# Design review: a nanobody against ferric uptake regulation protein

Target, ferric uptake regulation protein from an Actinomycetota bacterium: MHHAPEILKKEGHKLTPQRLLVWRVLEEGKHYTANQIHEKIIKKLPGVDLVTVYRTLELLSKHNFVQESTFDSGPAHYEITDQIGHTHVVCRQCKRIEHFEEEKLLTMIKEVCKKKNFDTENIEINISATCKSCLSKAN

Starting nanobody, numbered sequentially along the chain: QVQLQESGGGLVEAGGSLRLSCLGSGLIYSFILMGWFRQAPGKEREFVASISRRGTRTNYADSVKGRFTISRDNAKNTVYLQMSSLKPEDTAVYYCAGFYSIFDYVWGQGTQVTVSS

Computed backbone of the complex, before any changes:
């Protein structure tokens, strides 16, 4: 049994088996859509509906344990916040997603925002491209 | 397990500024999220601010938004809370927290901030 940290208790939330399973799927270190998370969870708890998955993701995102990324043409993806290697490149053709980390890029973005008198609350970098494999097939 | 130690608390006049520091005994980069919480006498501990591992996400309680800034310096293994335009209602013990997950976390011992009118 797990107790909720102070940050979650404020809203009366508990770590239900459903919420723990959502978190455990995300601990795999990959990003998933809500449907993909749901598909993995119902293998262990068949009665969990998709609405419960969305409500859990919303709670975790509100408190910055989870982050939501929307790519050009698909449903939102969810992952644990600020994982190493977190800049996304998505192929528009095959939808393959690659990650990399660029600390210098993040520093530069924060500096630009500060120079413009903005405090950054959320930085998300998503790159839409066509992978070499898909480019070869088109030719 | 990383241990957290706060510093920078003290007595300050209303309208003043104060900077809190939270130093880790080991790499604070191991936490997915770090934050500041506070507890005034007779009240429940409340969320103040949070910052993600790489600093790409920050969050603030409505009561401090625009006045407080959370930041981190990974080279110094430290998280900061810059407090400005302080009010008497900001008087509390301020706690640093590090979250390995939604259920695995550590607290610092706290530092007193007192804002006089």
């Amino acid at each position: 049994m797990h107790h909720a940290p102070e940050i979650l208790k404020k809203e009366g939330h508990k770590l239900t088996p459903q919420r723990l399973l959502v978190w455990r799927v995300l601990e795999e270190g990959k990003h998933y859509t809500a449907n993909q998370i749901h598909e993995k969870i119902i293998k262990k708890l068949p009665g969990v509906d998709l609405v419960t998955v969305y409500r859990t993701l919303e709670l975790l995102s509100k408190h910055n344990f989870v982050q939501e990324s929307t790519f050009d043409s698909g449903p939102a993806h969810y992952e644990i916040t600020d994982q190493i290697g977190h800049t996304h490149v998505v192929c528009r053709q095959c939808k393959r997603i690659e990650h990399f980390e660029e600390e210098k890029l993040l520093t530069m973005i924060k500096e630009v925002c500060k120079k413009k008198n903005f405090d950054t609350e959320n930085i998300e970098i998503n790159i839409s491209a066509t992978c070499k494999s898909c480019l070869s097939k088109a030719n | 397990q990383v241990q957290l130690q706060e510093s920078g608390g003290g007595l300050v006049e209303a309208g003043g500024s104060l900077r809190l520091s939270c130093l880790g005994s080991g790499l604070i980069y191991s936490f997915i999220l770090m934050g500041w919480f506070r507890q005034a006498p007779g009240k429940e501990r409340e969320f103040v601010a949070s910052i993600s591992r790489r600093g790409t996400r920050t969050n603030y309680a409505d009561s401090v938004k625009g006045r407080f800034t959370i930041s981190r310096d990974n080279a110094k293994n430290t998280v900061y809370l810059q407090m400005s335009s302080l009010k008497p209602e900001d008087t509390a013990v301020y706690y640093c927290a590090g979250f390995y997950s939604i259920f695995d976390y550590v607290w610092g011992q706290g530092t007193q901030v007192t804002v006089s009118s």

All structures and binding outcomes here are predictions from modelled interfaces, not measurements.

## CDR2 and the target's acidic loops

The first step, p.Arg54Leu in CDR2, leaves predicted binding about the same. Leucine loses the salt bridge to target Asp82 and the contacts with His86 and Lys110, but keeps a backbone hydrogen bond to Asp82 and still rests against Asp82 and Leu106. The positive charge therefore seems dispensable. The starting design remains the baseline.

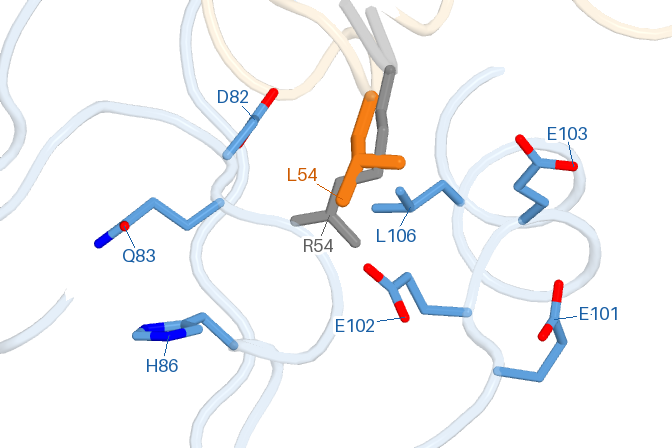
The p.Arg54Leu site, with the old side chain gray, the new one orange, and target residues including Asp82, His86 and Leu106 blue. Throughout, dashed lines are the polar contacts of just the one model drawn; some don't hold up in repeat predictions, and the text doesn't count them.

With p.Ser50Gly and p.Thr58Ser, both in CDR2, predicted binding is weaker. Position 50 has no stable target contact in either form, and Ser58 preserves threonine's hydrogen bonds to the backbone of target Thr120 and Glu121. Farther away, binder Phe99, Tyr105 and Trp107 lose packing near the target's N-terminus. The smaller residues may change how the nanobody sits, and neither is kept.

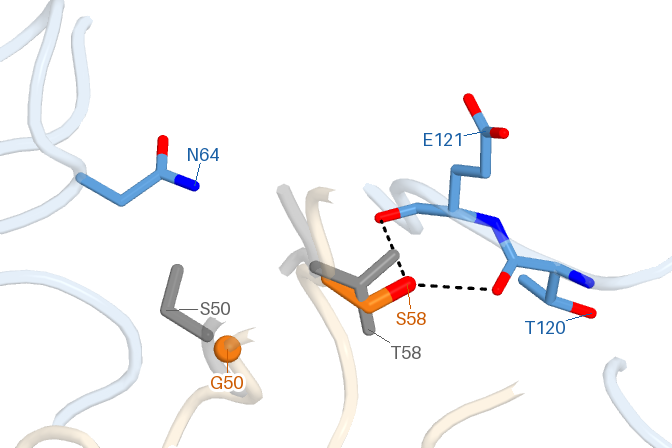
Mutations p.Ser50Gly and p.Thr58Ser, with target Asn64, Thr120 and Glu121.

Pairing p.Arg54Leu with p.Thr58Lys makes predicted binding stronger. Lys58 keeps the main-chain hydrogen bond with target Glu121 and trades the bond to Thr120 for a salt bridge with Asp119. Binder Arg57 also gains a salt bridge to target Glu124, and binder Tyr60 a hydrogen bond to Asp119. Since Leu54 alone makes little difference, the gain probably comes from placing lysine beside this acidic loop. Both mutations enter the baseline.

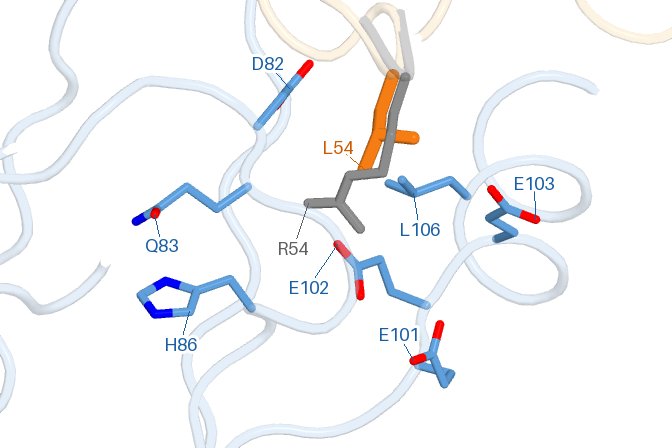
The p.Arg54Leu site among target Asp82, His86, Glu101 and Leu106.

## The hydrophobic patch and neighbouring Asp82

The CDR1 mutation p.Leu33Arg is expected to give a far weaker binder. Leu33 lies against target Asn64 and Phe65, whereas the arginine variant cannot be placed reliably on the target. A long, charged side chain is probably a poor match for the aromatic surface of Phe65, and leucine stays.

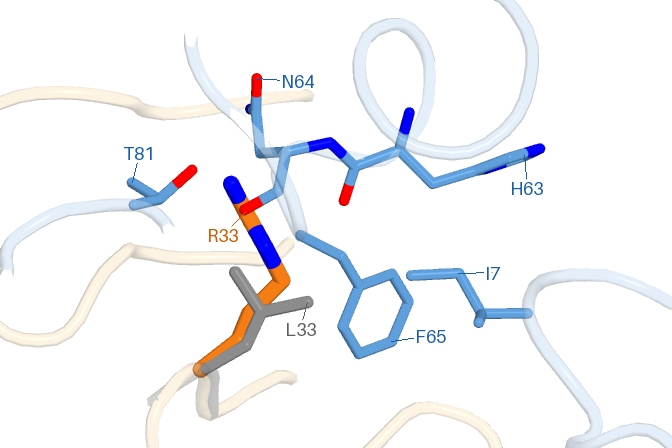
Mutation p.Leu33Arg overlaid on the baseline pose, near target Ile7, Asn64 and Phe65.

Combining p.Leu33Pro with p.Tyr105Phe in CDR3 makes predicted binding far weaker. In the baseline, Leu33 meets target Asn64 and Phe65, and Tyr105 meets target Pro5; the variant has no dependable binding arrangement to compare. Proline may distort CDR1, but its effect cannot be separated from the loss of the tyrosine hydroxyl. Both mutations are dropped.

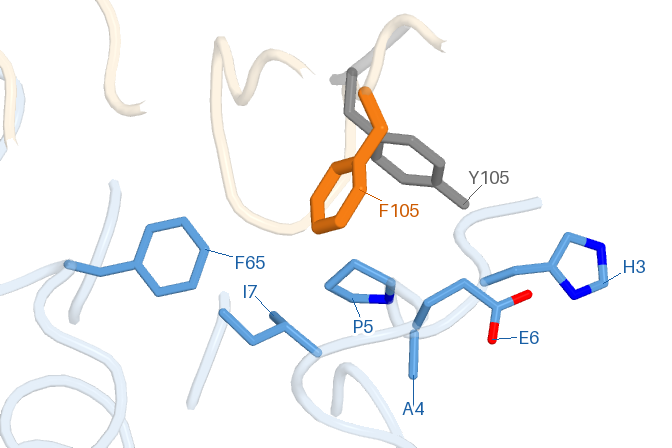
Mutation p.Tyr105Phe overlaid on the baseline pose, beside target Pro5, Glu6 and Ile7.

A design carrying p.Ser52Tyr and p.Thr56His in CDR2 is expected to be a much weaker binder. Both original residues hydrogen-bond to target Asp82, and Thr56 also fits against Leu106 and Ile123. Bulky rings may crowd a site suited to small hydroxyl side chains, although the modelled complex is too uncertain to show this. The baseline stands.

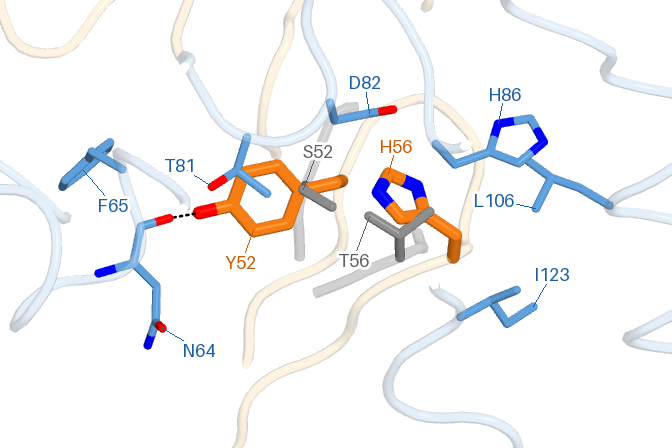
Mutations p.Ser52Tyr and p.Thr56His, with target Asp82, Leu106 and Ile123.

After p.Ile32Pro in CDR1, predicted binding is far weaker. Isoleucine covers a hydrophobic cluster of target Trp23, Phe65 and Ile80, and no trustworthy pose emerges with proline. Its shorter reach and constrained backbone could each be responsible. Ile32 is retained.

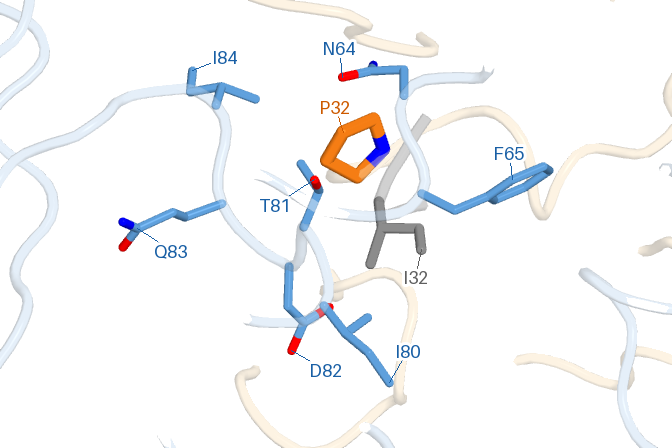
The p.Ile32Pro site beside target Phe65, Ile80 and Thr81.

The CDR2 mutation p.Gly55Asn leaves predicted binding essentially unchanged. Glycine's backbone hydrogen bond to target Asp82 gives way to a backbone bond and packing with Lys110. Binder Ser52 and Thr56 lose some contact with Asp82, and Tyr29 leaves target Ile84. The gains and losses appear to cancel, and Gly55 stays.

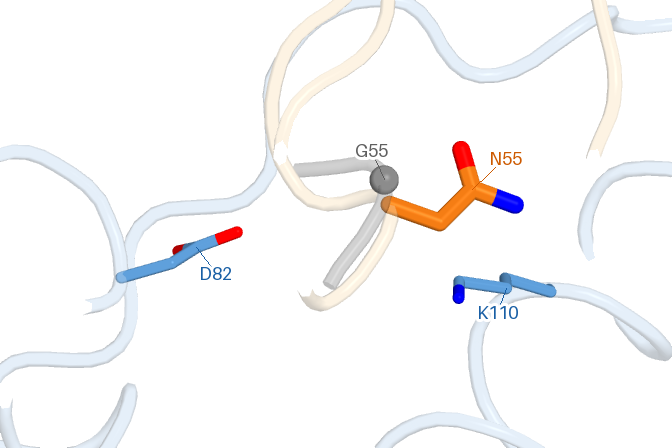
Mutation p.Gly55Asn, with target Asp82 and Lys110.

## The charged sites at target Arg24, Glu101 and Asp119

Together, p.Asn59Gly in CDR2 and p.Phe103Asp in CDR3 give stronger predicted binding. Position 59 only grazes the target before and after. Phe103 lies against target His2, Leu20 and Arg24, while aspartate keeps the Leu20 contact and forms a salt bridge with Arg24. Elsewhere, binder Arg53 gains contacts with target Asp82 and Gln83, though Leu54 loses target Leu106. Charge pairing is a plausible explanation, but neither mutation is tested alone. Both join the baseline.

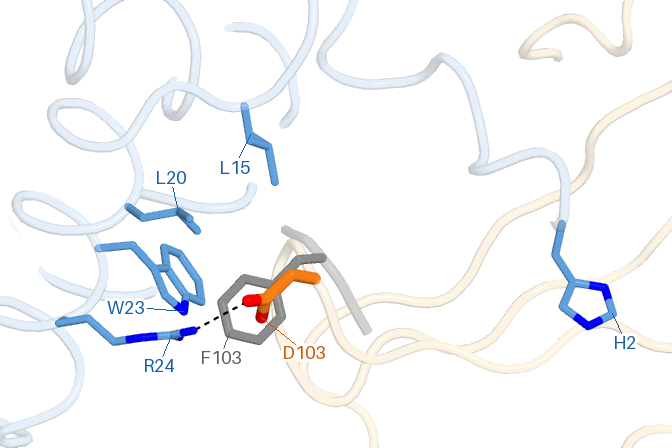
The p.Phe103Asp site near target His2, Leu20 and Arg24.

Introducing p.Tyr29Leu in CDR1 with p.Leu54His in CDR2 makes predicted binding much weaker. Leucine cannot reproduce Tyr29's hydrogen bond to target Glu101, and the more polar histidine may fit poorly where Leu54 nestles against target Asp82, Gly85, His86 and Glu101. With no reliable pose, the cause remains unresolved, and the pair is set aside.

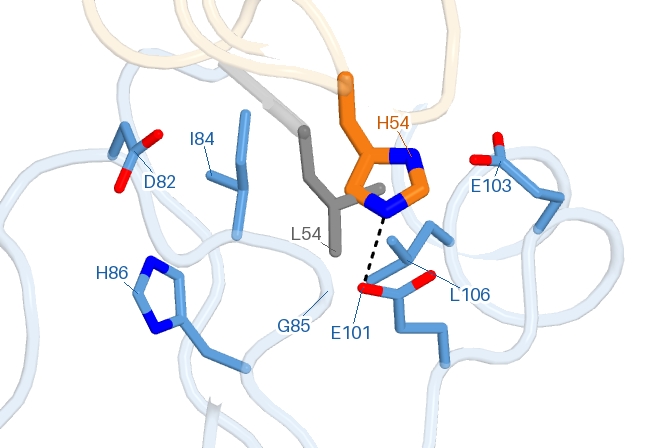
Mutation p.Leu54His among target Asp82, Gly85, His86 and Glu101.

The variant with p.Lys58Asn in CDR2 and p.Phe99Ile in CDR3 is expected to be a far weaker binder. Asn58 holds the main-chain bond to target Glu121 but loses the Asp119 salt bridge, the bond to Asn64 and the packing against Glu121. Ile99 still touches target Phe65 without reaching Pro5 and Ile7 as the aromatic ring does. Lost charge and lost hydrophobic coverage may both contribute, and neither mutation is kept.

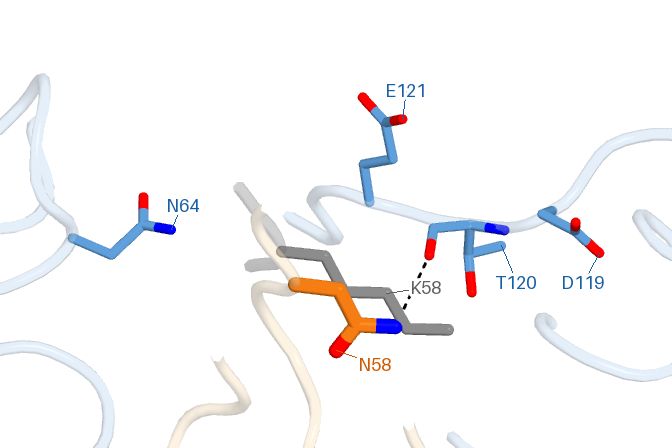
The p.Lys58Asn site, with target Asn64, Asp119 and Glu121.

When p.Lys58Tyr accompanies p.Ser101Met in CDR3, predicted binding is far weaker. Tyrosine lacks the charge that pairs with target Asp119, and methionine lacks the hydroxyl suited to Ser101's hydrogen bonds with target Trp23 and Glu27. Either loss could matter, but the variant's placement is too doubtful to tell. The baseline is unchanged.

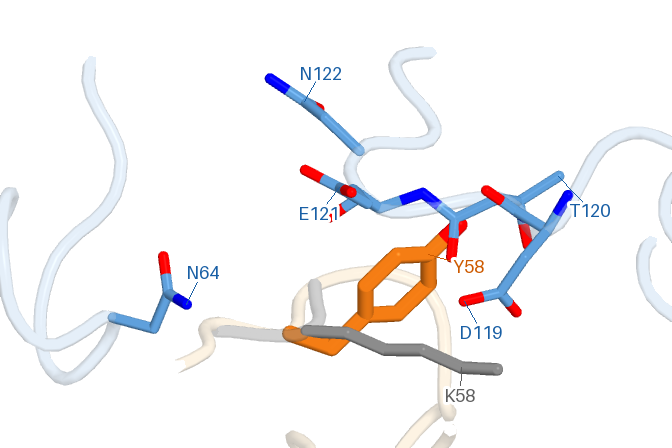
Mutation p.Lys58Tyr overlaid on the baseline pose, near target Asp119, Thr120 and Glu121.

## CDR2 between target Asp82 and Ile123

The adjacent mutations p.Thr56Val and p.Arg57Gln lead to much weaker predicted binding. Valine resembles threonine in size and still contacts target Leu106 and Ile123, but the hydrogen bonds to Asp82 and the Ile123 backbone disappear. Gln57 keeps a hydrogen bond to target Asn122 and adds others, yet loses arginine's salt bridge with Glu124. The new contacts apparently cannot replace the hydroxyl and the charge, and both mutations are discarded.

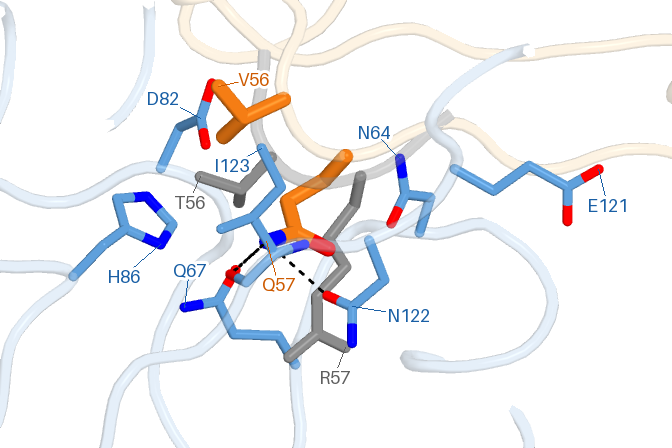
Mutations p.Thr56Val and p.Arg57Gln, with target Asp82, Asn122 and Ile123.

With p.Leu54Arg and p.Thr56Ser, the nanobody is expected to be a far weaker binder. Serine preserves the hydrogen bonds to target Asp82 and Ile123 but loses threonine's packing against them and Leu106. Arg54 contacts target Glu103 and Leu106 in place of Gly85, His86 and Glu101, while binder Arg53 loses its hold on target Asp82 and Gln83. Arginine and leucine are comparable in the first step, which points toward threonine's missing methyl group, though the background now differs. Leu54 and Thr56 stay.

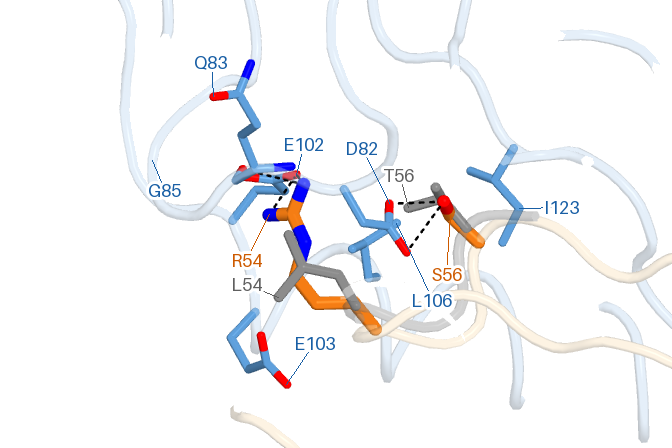
Mutations p.Leu54Arg and p.Thr56Ser near target Asp82, Glu103, Leu106 and Ile123.

## Polar contacts across the binding loops

The step combining p.Gly55Asp in CDR2 with p.Asp103Gln in CDR3 makes predicted binding far weaker. The nanobody adopts a different pose, in which position 55 loses its backbone bond to target Asp82 and has no consistent partner. Gln103 lies against target Glu121, with the Arg24 salt bridge gone. Repulsion near Asp82 and the loss of a charge pair are both plausible causes. Neither mutation carries forward.

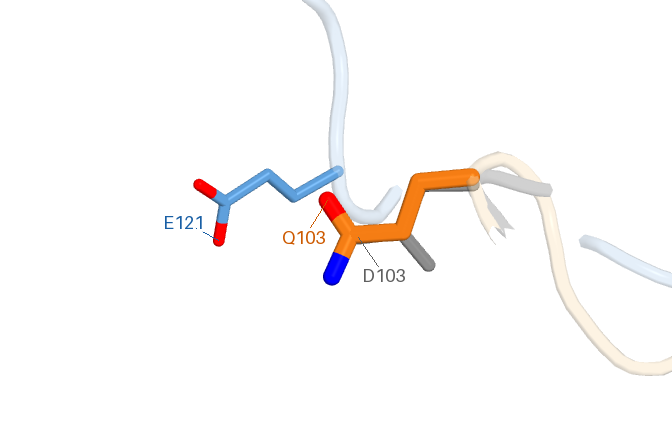
Mutation p.Asp103Gln beside target Glu121, with the baseline binder overlaid on the variant's pose.

For p.Tyr29Trp in CDR1 plus p.Ser101Arg in CDR3, predicted binding is much weaker. The pose changes here too: Trp29 sits against the target's N-terminal residues, Trp23, Phe65 and Ile80, in place of tyrosine's bond to Glu101. Arg101 makes only glancing contacts, losing serine's bonds to target Trp23 and Glu27. The tryptophan's broad packing seemingly fails to compensate for the original arrangement, and the baseline holds.

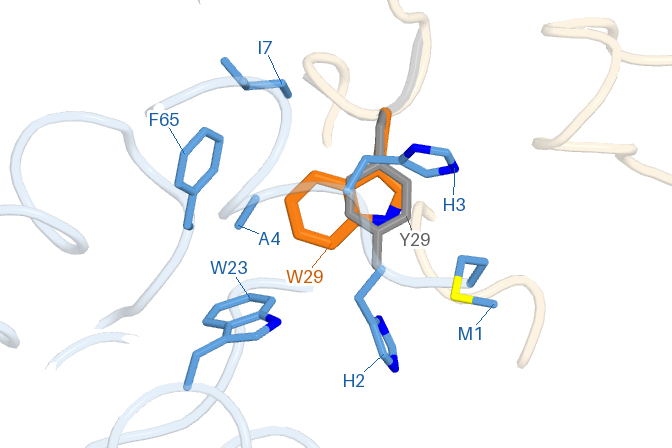
Mutation p.Tyr29Trp near target His2, Trp23 and Phe65, with the baseline binder overlaid on the variant's pose.

On its own, p.Tyr29Lys is expected to make a stronger binder. Tyrosine's hydrogen bond to target Glu101 is replaced by salt bridges to Glu101 and Glu103, with packing against the latter. A flexible, positive side chain appears to suit this acidic pair well enough to outweigh the lost bond between binder Tyr60 and target Asp119. Lys29 enters the baseline.

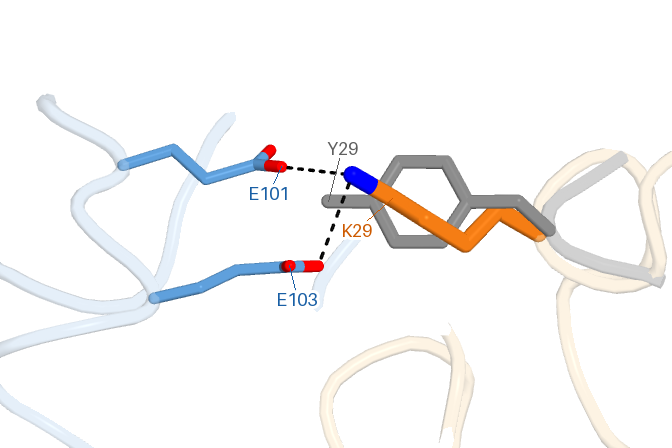
Mutation p.Tyr29Lys, with target Glu101 and Glu103.

## The whole interface

The best design carries p.Tyr29Lys, p.Arg54Leu, p.Thr58Lys, p.Asn59Gly and p.Phe103Asp, and its predicted binding is far stronger than the starting nanobody's, with a confidently modelled interface.

Its sequence is: QVQLQESGGGLVEAGGSLRLSCLGSGLIKSFILMGWFRQAPGKEREFVASISRLGTRKGYADSVKGRFTISRDNAKNTVYLQMSSLKPEDTAVYYCAGFYSIDDYVWGQGTQVTVSS

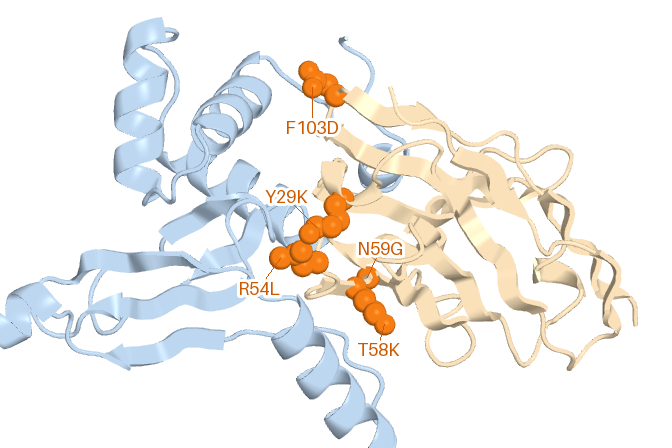
The final complex, with the target pale blue, the binder pale orange and the mutated side chains as orange spheres.

The predictions favor complementary charges around a preserved hydrophobic patch. Binder Lys29 faces target Glu101 and Glu103, Lys58 faces Asp119, Arg57 faces Glu124, and Asp103 faces Arg24. The evidence is clearest for the lysines, since Asp103 arrives together with Gly59. Nonpolar side chains at binder positions 32, 33, 99 and 102 cover the surface around target Phe65.

Small hydroxyl residues are favored at binder positions 52 and 56, beside target Asp82, and at 101, beside target Trp23 and Glu27. Threonine seems especially apt at 56, where it supplies both hydrogen bonding and packing, although these positions are changed only in paired mutations. Binder position 54 accepts leucine or arginine, and 55 glycine or asparagine, when each is varied alone.

The predictions argue against proline at binder position 32 and arginine at 33. They also disfavor combinations that put proline at 33, enlarge the small polar residues, place an acid at 55, or remove the charges at 57, 58 or 103.